The target is a YCII-related domain-containing protein, or possibly one domain of it.

Target sequence: MYFLLFYDYIENVVDKRTPYREAHLALVNEYLEQGEIQLAGAFADPVDGAVLVFKTENKEHIEEFVRQDPYVQNGLVTKWRIREWRVVTGK

The binder is a nanobody, starting from this sequence: EVQLVESGGGLVQAGESLRLSCAASGSIANFNTLGWYRQPPGKQREGVAAIYGGGSLNYAESVKGRFAISKANAKNTVYLQMNSLRPEDTAVYYCKVLIGIDTYWGQGTQVTVSS

A model of the two together, with the target as the first chain:
Amino acid sequence: MYFLLFYDYIENVVDKRTPYREAHLALVNEYLEQGEIQLAGAFADPVDGAVLVFKTENKEHIEEFVRQDPYVQNGLVTKWRIREWRVVTGK
Amino acid sequence: EVQLVESGGGLVQAGESLRLSCAASGSIANFNTLGWYRQPPGKQREGVAAIYGGGSLNYAESVKGRFAISKANAKNTVYLQMNSLRPEDTAVYYCKVLIGIDTYWGQGTQVTVSS
Repeated sequence: MYFLLFYDYIENVVDKRTPYREAHLALVNEYLEQGEIQLAGAFADPVDGAVLVFKTENKEHIEEFVRQDPYVQNGLVTKWRIREWRVVTGK
Repeated sequence: EVQLVESGGGLVQAGESLRLSCAASGSIANFNTLGWYRQPPGKQREGVAAIYGGGSLNYAESVKGRFAISKANAKNTVYLQMNSLRPEDTAVYYCKVLIGIDTYWGQGTQVTVSS
């Protein structure tokens, strides 16, 4: 199953994320290497959110990622949500 | 500081089992992720099994139902039970732990499965 994790970021997240970015990317890379995260990125112009693409059979793995994410723990993410994504092409 | 040492690899026949061990020299109680990875000959390293910090488990599709990851807190050791081994499971297997920004890898143990 594919899911989209959406983040909404605080104002000026590019500056504010600096102390946490290395740990955030380390966590993302772990889920990538385990085959759960497929693609992740921030929106551009403005950098006000992100989408992370998960391939998993267990939505709880995504919720656990969110709980561990330094961006969430340190208040950089104002809102997050998970949507199932029915992929029709590109897999 | 954490040092990880894998053991239990070797040469086995298809259908046989092996148990890999990963002994840690420092505390891994505060891990974010803890897992096994493998690098098949000529391929990129890939995740095999993980324990996430909240306790949930993840397995690569190719090993589901055959491999089991576990952790013995008293021994500060992570295990990978590998059953019904196939030639495709041939790889160097690595143990890894992520704690915050710190990533610790073992040196790897060779598993070779002959047909």

The site is largely helical and rich in glutamate. It includes the target's Glu22, Ala23, Ala26, Leu27, Glu30, Tyr31, Glu33 and Gln34, the loop residue Glu36, and a second stretch containing His61, Glu64 and Gln68. Numbering is sequential along each chain and follows no antibody scheme.

All structures and binding effects here are computed from models, not measured. Each step modifies the parent sequence, the best design up to that point.

## Step 1: Position 101

Changing isoleucine 101 to alanine in CDR3 is predicted to make the nanobody bind much more tightly. Both side chains pack against the target's Glu22 and Ala23, so the contacts alone do not explain the gain. A methyl group may fit this helix surface more easily than a bulky branched chain. Ala101 enters the parent sequence.

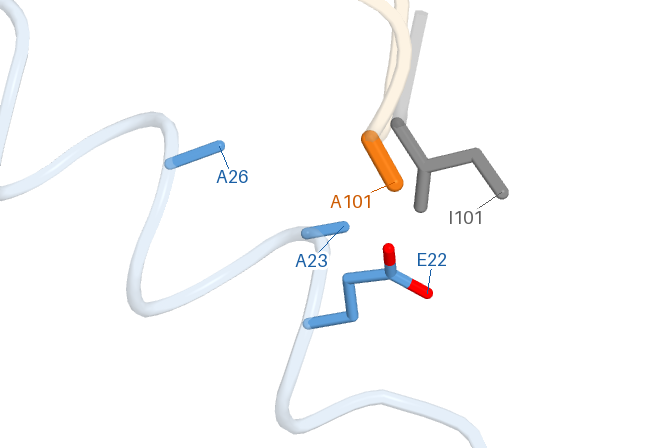
Isoleucine 101 to alanine beside target Glu22, Ala23 and Ala26, with the old side chain gray, the new one orange and target residues blue. The close-ups each come from a single predicted structure, whose polar contacts are dashed; a bond that most other predictions lack is treated as absent in the text.

## Step 2: Positions 33 and 98

With threonine 33 to valine in CDR1 and leucine 98 to asparagine in CDR3, predicted affinity is higher. Valine keeps threonine's packing on target Glu30 but lacks the hydroxyl that hydrogen-bonded to it. Asn98 also touches Glu30, giving up leucine's contacts with target Ala26 and Leu27. These losses do not explain the improvement, and neither substitution can be credited alone. Both are carried forward.

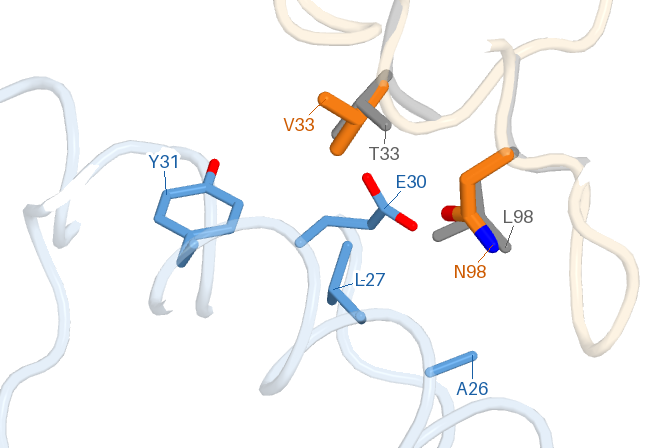
Threonine 33 to valine and leucine 98 to asparagine, near target Ala26, Leu27 and Glu30.

## Step 3: Position 103

Substituting threonine 103 to serine in CDR3 leaves predicted affinity about the same. Threonine only grazes target Glu30, whereas serine hydrogen-bonds to it. Meanwhile, binder Asn58 loses a hydrogen bond to target Gln34, which may offset the gain. The parent keeps Thr103.

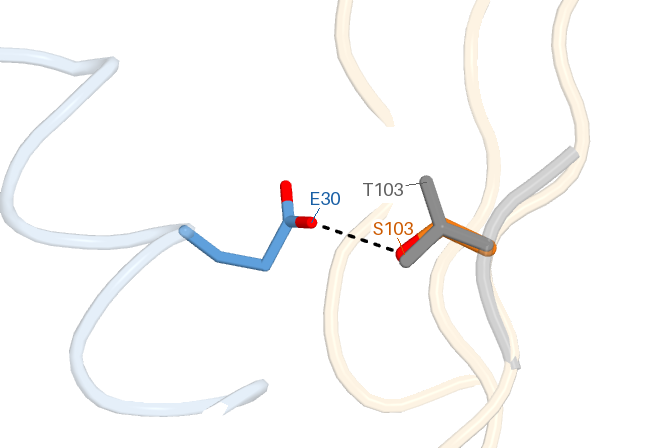
Threonine 103 to serine beside target Glu30.

## Step 4: Position 58

The CDR2 substitution asparagine 58 to serine is expected to hurt. Asparagine's amide hydrogen-bonds to both the backbone and side chain of target Gln34, and it packs on Glu36 and His61. The shorter serine retains only the Glu36 contact, probably for lack of reach, and binder Tyr52 loses its hydrogen bond to that glutamate. Asn58 stays.

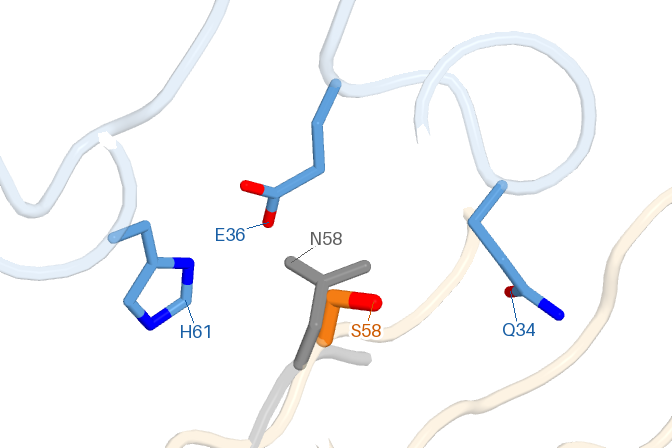
Asparagine 58 to serine among target Gln34, Glu36 and His61.

## Step 5: Position 53

After changing glycine 53 to alanine in CDR2, the nanobody is predicted to bind more weakly. A backbone hydrogen bond to target Gln68 gives way to packing, and binder Gly55 and Ser56 lose hydrogen bonds to target Glu64. The added methyl may disturb this glycine-rich turn. Glycine is retained.

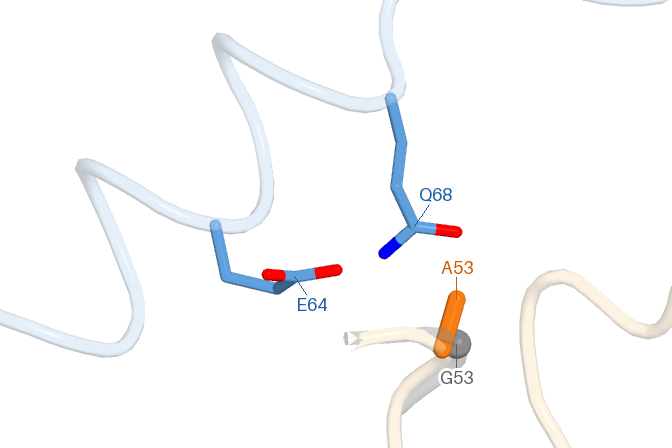
Glycine 53 to alanine near target Glu64 and Gln68.

## Step 6: Positions 31 and 101

Predicted affinity is much lower with phenylalanine 31 to isoleucine in CDR1 and alanine 101 to glycine. Either residue at 31 only brushes target Gln68. Gly101 loses alanine's packing on target Glu22 and Ala23, leaving glancing contacts with Ala23 and Ala26. The missing methyl may matter, but so may the missing ring. Both substitutions are discarded.

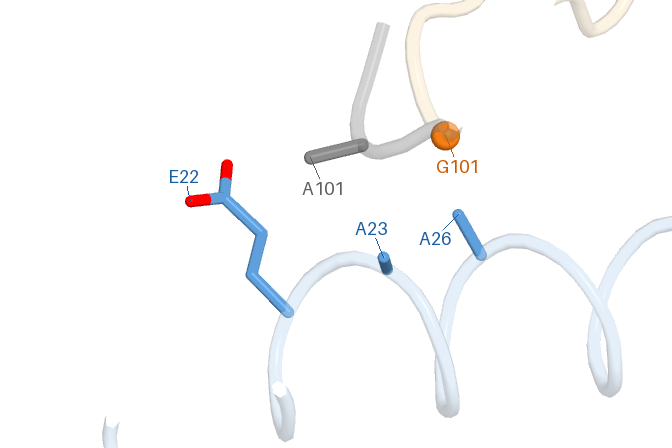
Alanine 101 to glycine near target Glu22, Ala23 and Ala26.

## Step 7: Positions 58 and 101

Combining asparagine 58 to arginine with alanine 101 to isoleucine is expected to hurt greatly. Arginine preserves the hydrogen bonds to target Gln34, and isoleucine still packs on target Glu22 and Ala23. Binder Glu61 comes near the like-charged target Glu57, but reversing the gain of step 1 is the likelier cause. The parent is unchanged.

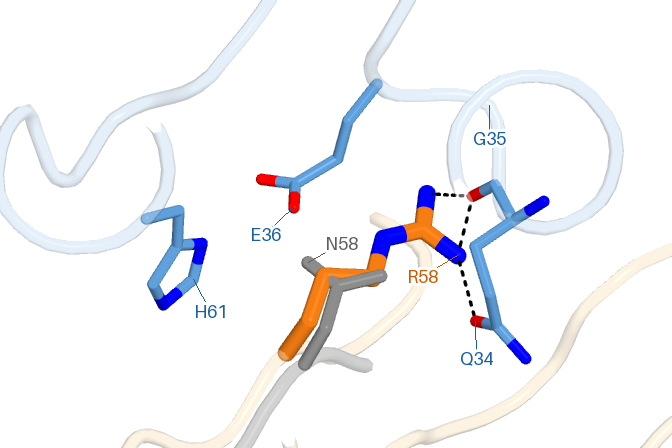
Asparagine 58 to arginine among target Gln34, Glu36 and His61.

## Step 8: Positions 54 and 101

A variant with glycine 54 to aspartate in CDR2 and alanine 101 to leucine is predicted to bind much more weakly. Its placement on the target is too uncertain to assign contacts. Aspartate adds negative charge where glycine's backbone bonded to target Glu64, and leucine restores bulk at 101. Either could be responsible, and neither is kept.

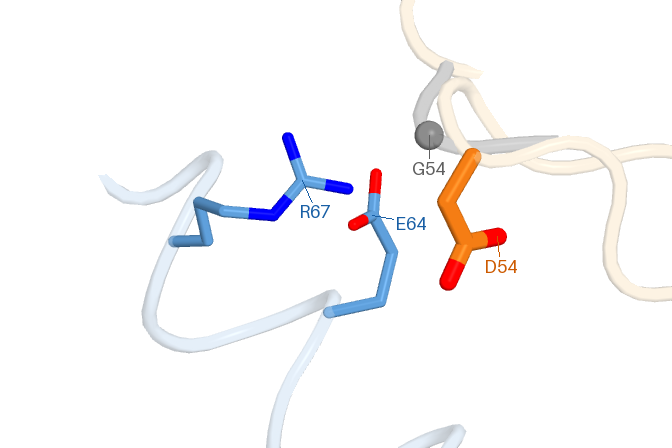
Glycine 54 to aspartate near target Glu64 and Arg67.

## Step 9: Position 54

On its own, glycine 54 to glutamate gives much lower predicted affinity. No reliable bound structure emerges. Glycine lets the backbone approach target Glu64, whereas glutamate would plausibly crowd the turn and repel that carboxylate. Gly54 remains.

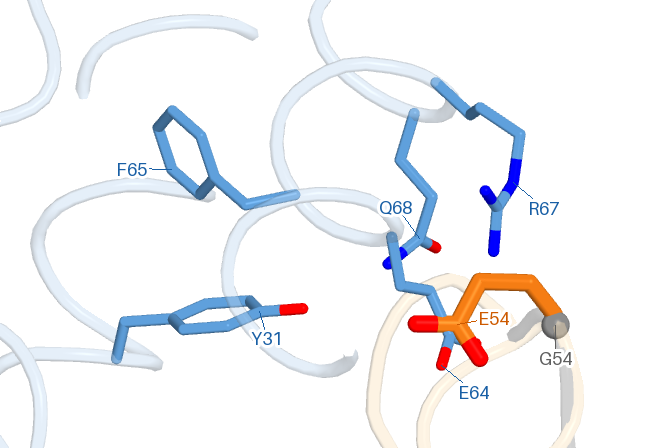
Glycine 54 to glutamate, laid onto the parent's pose, near target Glu64, Arg67 and Gln68.

## Step 10: Position 32

In CDR1, asparagine 32 to glycine is expected to hurt severely. The model no longer settles on a binding arrangement. Asparagine hydrogen-bonds to target Gln68, a natural pairing of two amides, and glycine removes that side chain while possibly loosening the loop. The parent keeps Asn32.

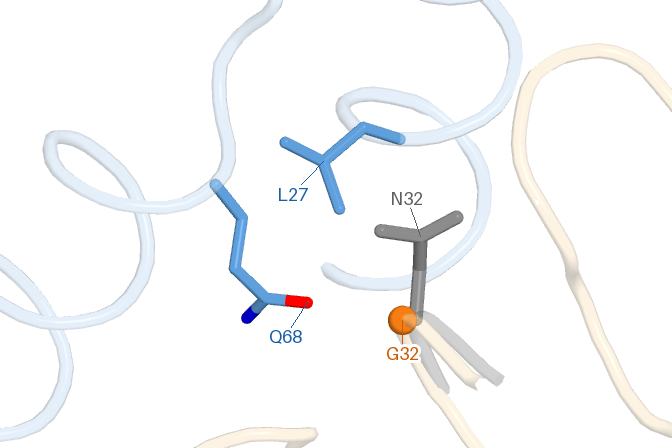
Asparagine 32 to glycine near target Leu27 and Gln68.

## Step 11: Positions 101 and 103

With alanine 101 to tyrosine and threonine 103 to tyrosine, binding is predicted to be much weaker. The complex cannot be modelled with confidence. Two large rings replace small residues beside target Glu22, Ala23 and Glu30, so crowding is plausible, though their effects cannot be separated. Neither is adopted.

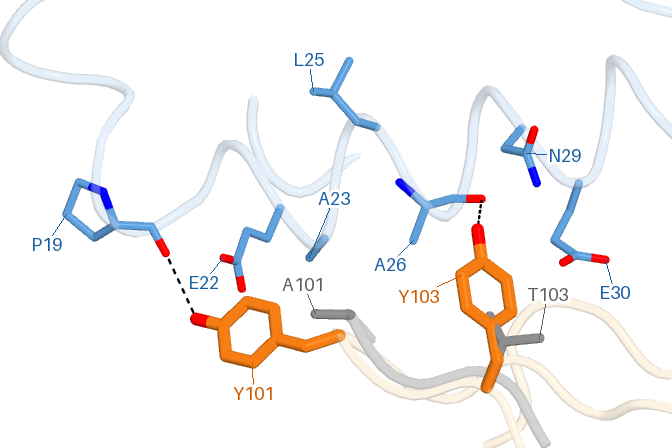
Alanine 101 to tyrosine and threonine 103 to tyrosine, near target Glu22, Ala23, Ala26 and Glu30.

## Step 12: Position 55

Predicted affinity is lower after the CDR2 substitution glycine 55 to aspartate. Glycine's backbone hydrogen-bonds to target Glu64, while aspartate makes no stable contact, and binder Ser56 also loses a bond to Glu64. As at 54, an acid probably suits this neighbourhood poorly. Gly55 stays.

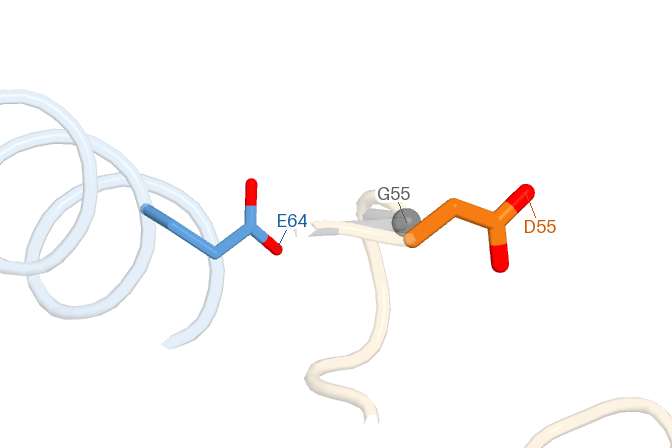
Glycine 55 to aspartate beside target Glu64.

## Step 13: Position 57

Changing leucine 57 to glycine in CDR2 is predicted to make binding much weaker. The backbone hydrogen bond to target His61 survives, although binder Asn58 loses one to target Gln34. That hardly explains so large an effect, and leucine may instead help hold CDR2 in shape. It is retained.

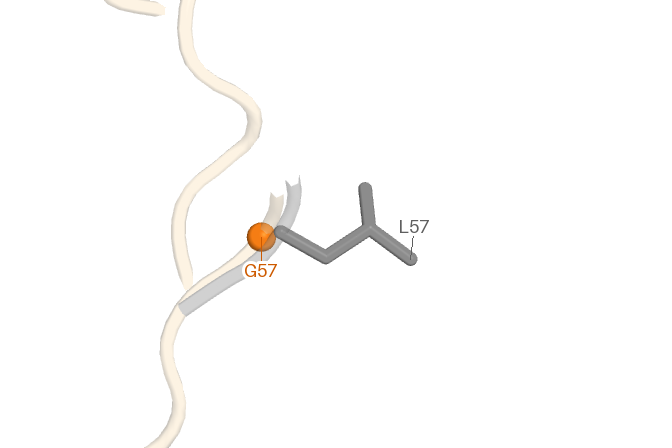
Leucine 57 to glycine, with no target residue close enough to draw.

## Step 14: Positions 50 and 98

Together, alanine 50 to serine in CDR2 and asparagine 98 to lysine are expected to hurt greatly. No dependable pose results. In the parent, Ala50 packs on target Gln34 and Asn98 on target Glu30. Lysine might seem a good partner for glutamate, but its length, or serine's added polarity, may fit poorly. Both are dropped.

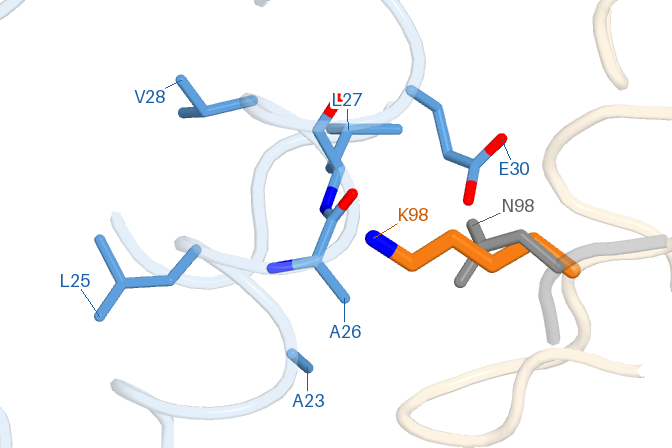
Asparagine 98 to lysine, laid onto the parent's pose, near target Ala26, Leu27 and Glu30.

## Step 15: Position 101

Reverting alanine 101 to isoleucine alone makes predicted affinity much lower. Packing on target Glu22 and Ala23 persists, again suggesting that fit matters more than mere contact. This reversion could account for step 7 without any penalty from arginine. Ala101 stays.

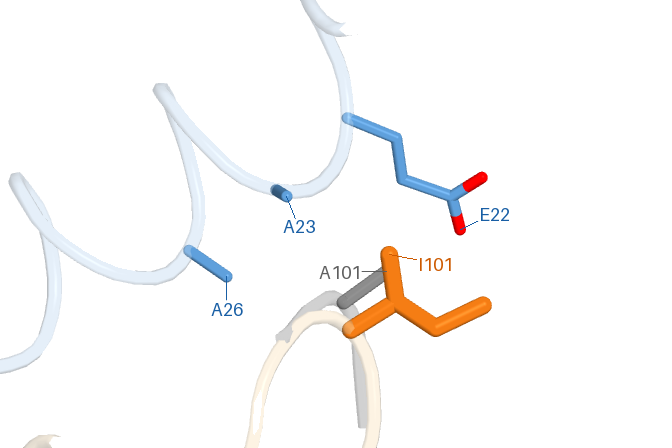
Alanine 101 to isoleucine beside target Glu22, Ala23 and Ala26.

## Step 16: Position 56

With serine 56 to glutamine in CDR2, the nanobody is predicted to bind more tightly. Serine's hydrogen bonds to target Glu64 give way to packing on His61 and Glu64, and binder Asn32 gains contacts with target Gln68. The longer, neutral chain probably covers the helix better. Binder Tyr52 and Gly55 lose their Glu64 contacts, so those appear dispensable. Gln56 is kept.

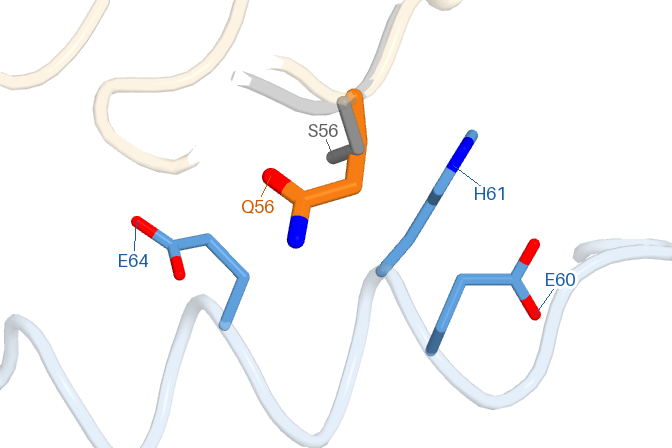
Serine 56 to glutamine near target Glu60, His61 and Glu64.

## The resulting design

The best design carries Val33, Gln56, Asn98 and Ala101. Its interface is modelled confidently, and it is predicted to bind much more tightly than the starting nanobody.

Final sequence: EVQLVESGGGLVQAGESLRLSCAASGSIANFNVLGWYRQPPGKQREGVAAIYGGGQLNYAESVKGRFAISKANAKNTVYLQMNSLRPEDTAVYYCKVNIGADTYWGQGTQVTVSS

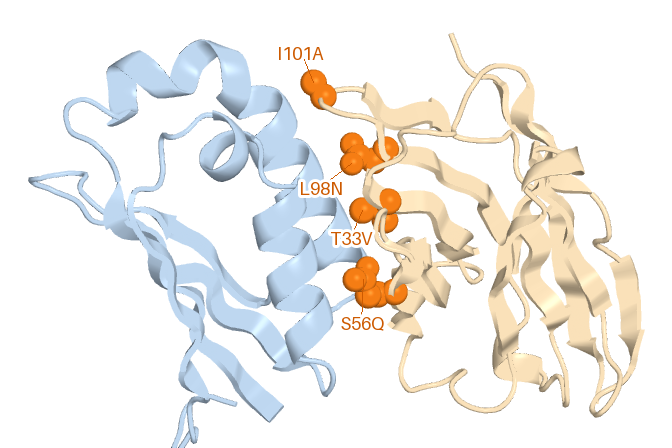
The final complex, with the target pale blue, the binder pale orange and the substituted side chains as orange spheres.

The predictions favor a small nonpolar residue at binder position 101, against target Glu22 and Ala23. They favor amides at 32, facing Gln68, at 56, over His61 and Glu64, and at 58, bonding to Gln34. Glycines suit 53 to 55, and leucine suits 57. Val33 and Asn98 are supported only as a pair.

The modelled interface also rests on binder residues never varied. Lys96 forms salt bridges with target Glu30 and Glu33, Tyr37 hydrogen-bonds to Glu30 and Gln34, and Tyr52 packs on Tyr31, Glu36 and His61.

The predictions argue against bulk at 101, acidic side chains near target Glu64, and trimming the side chains at 32, 57 or 58.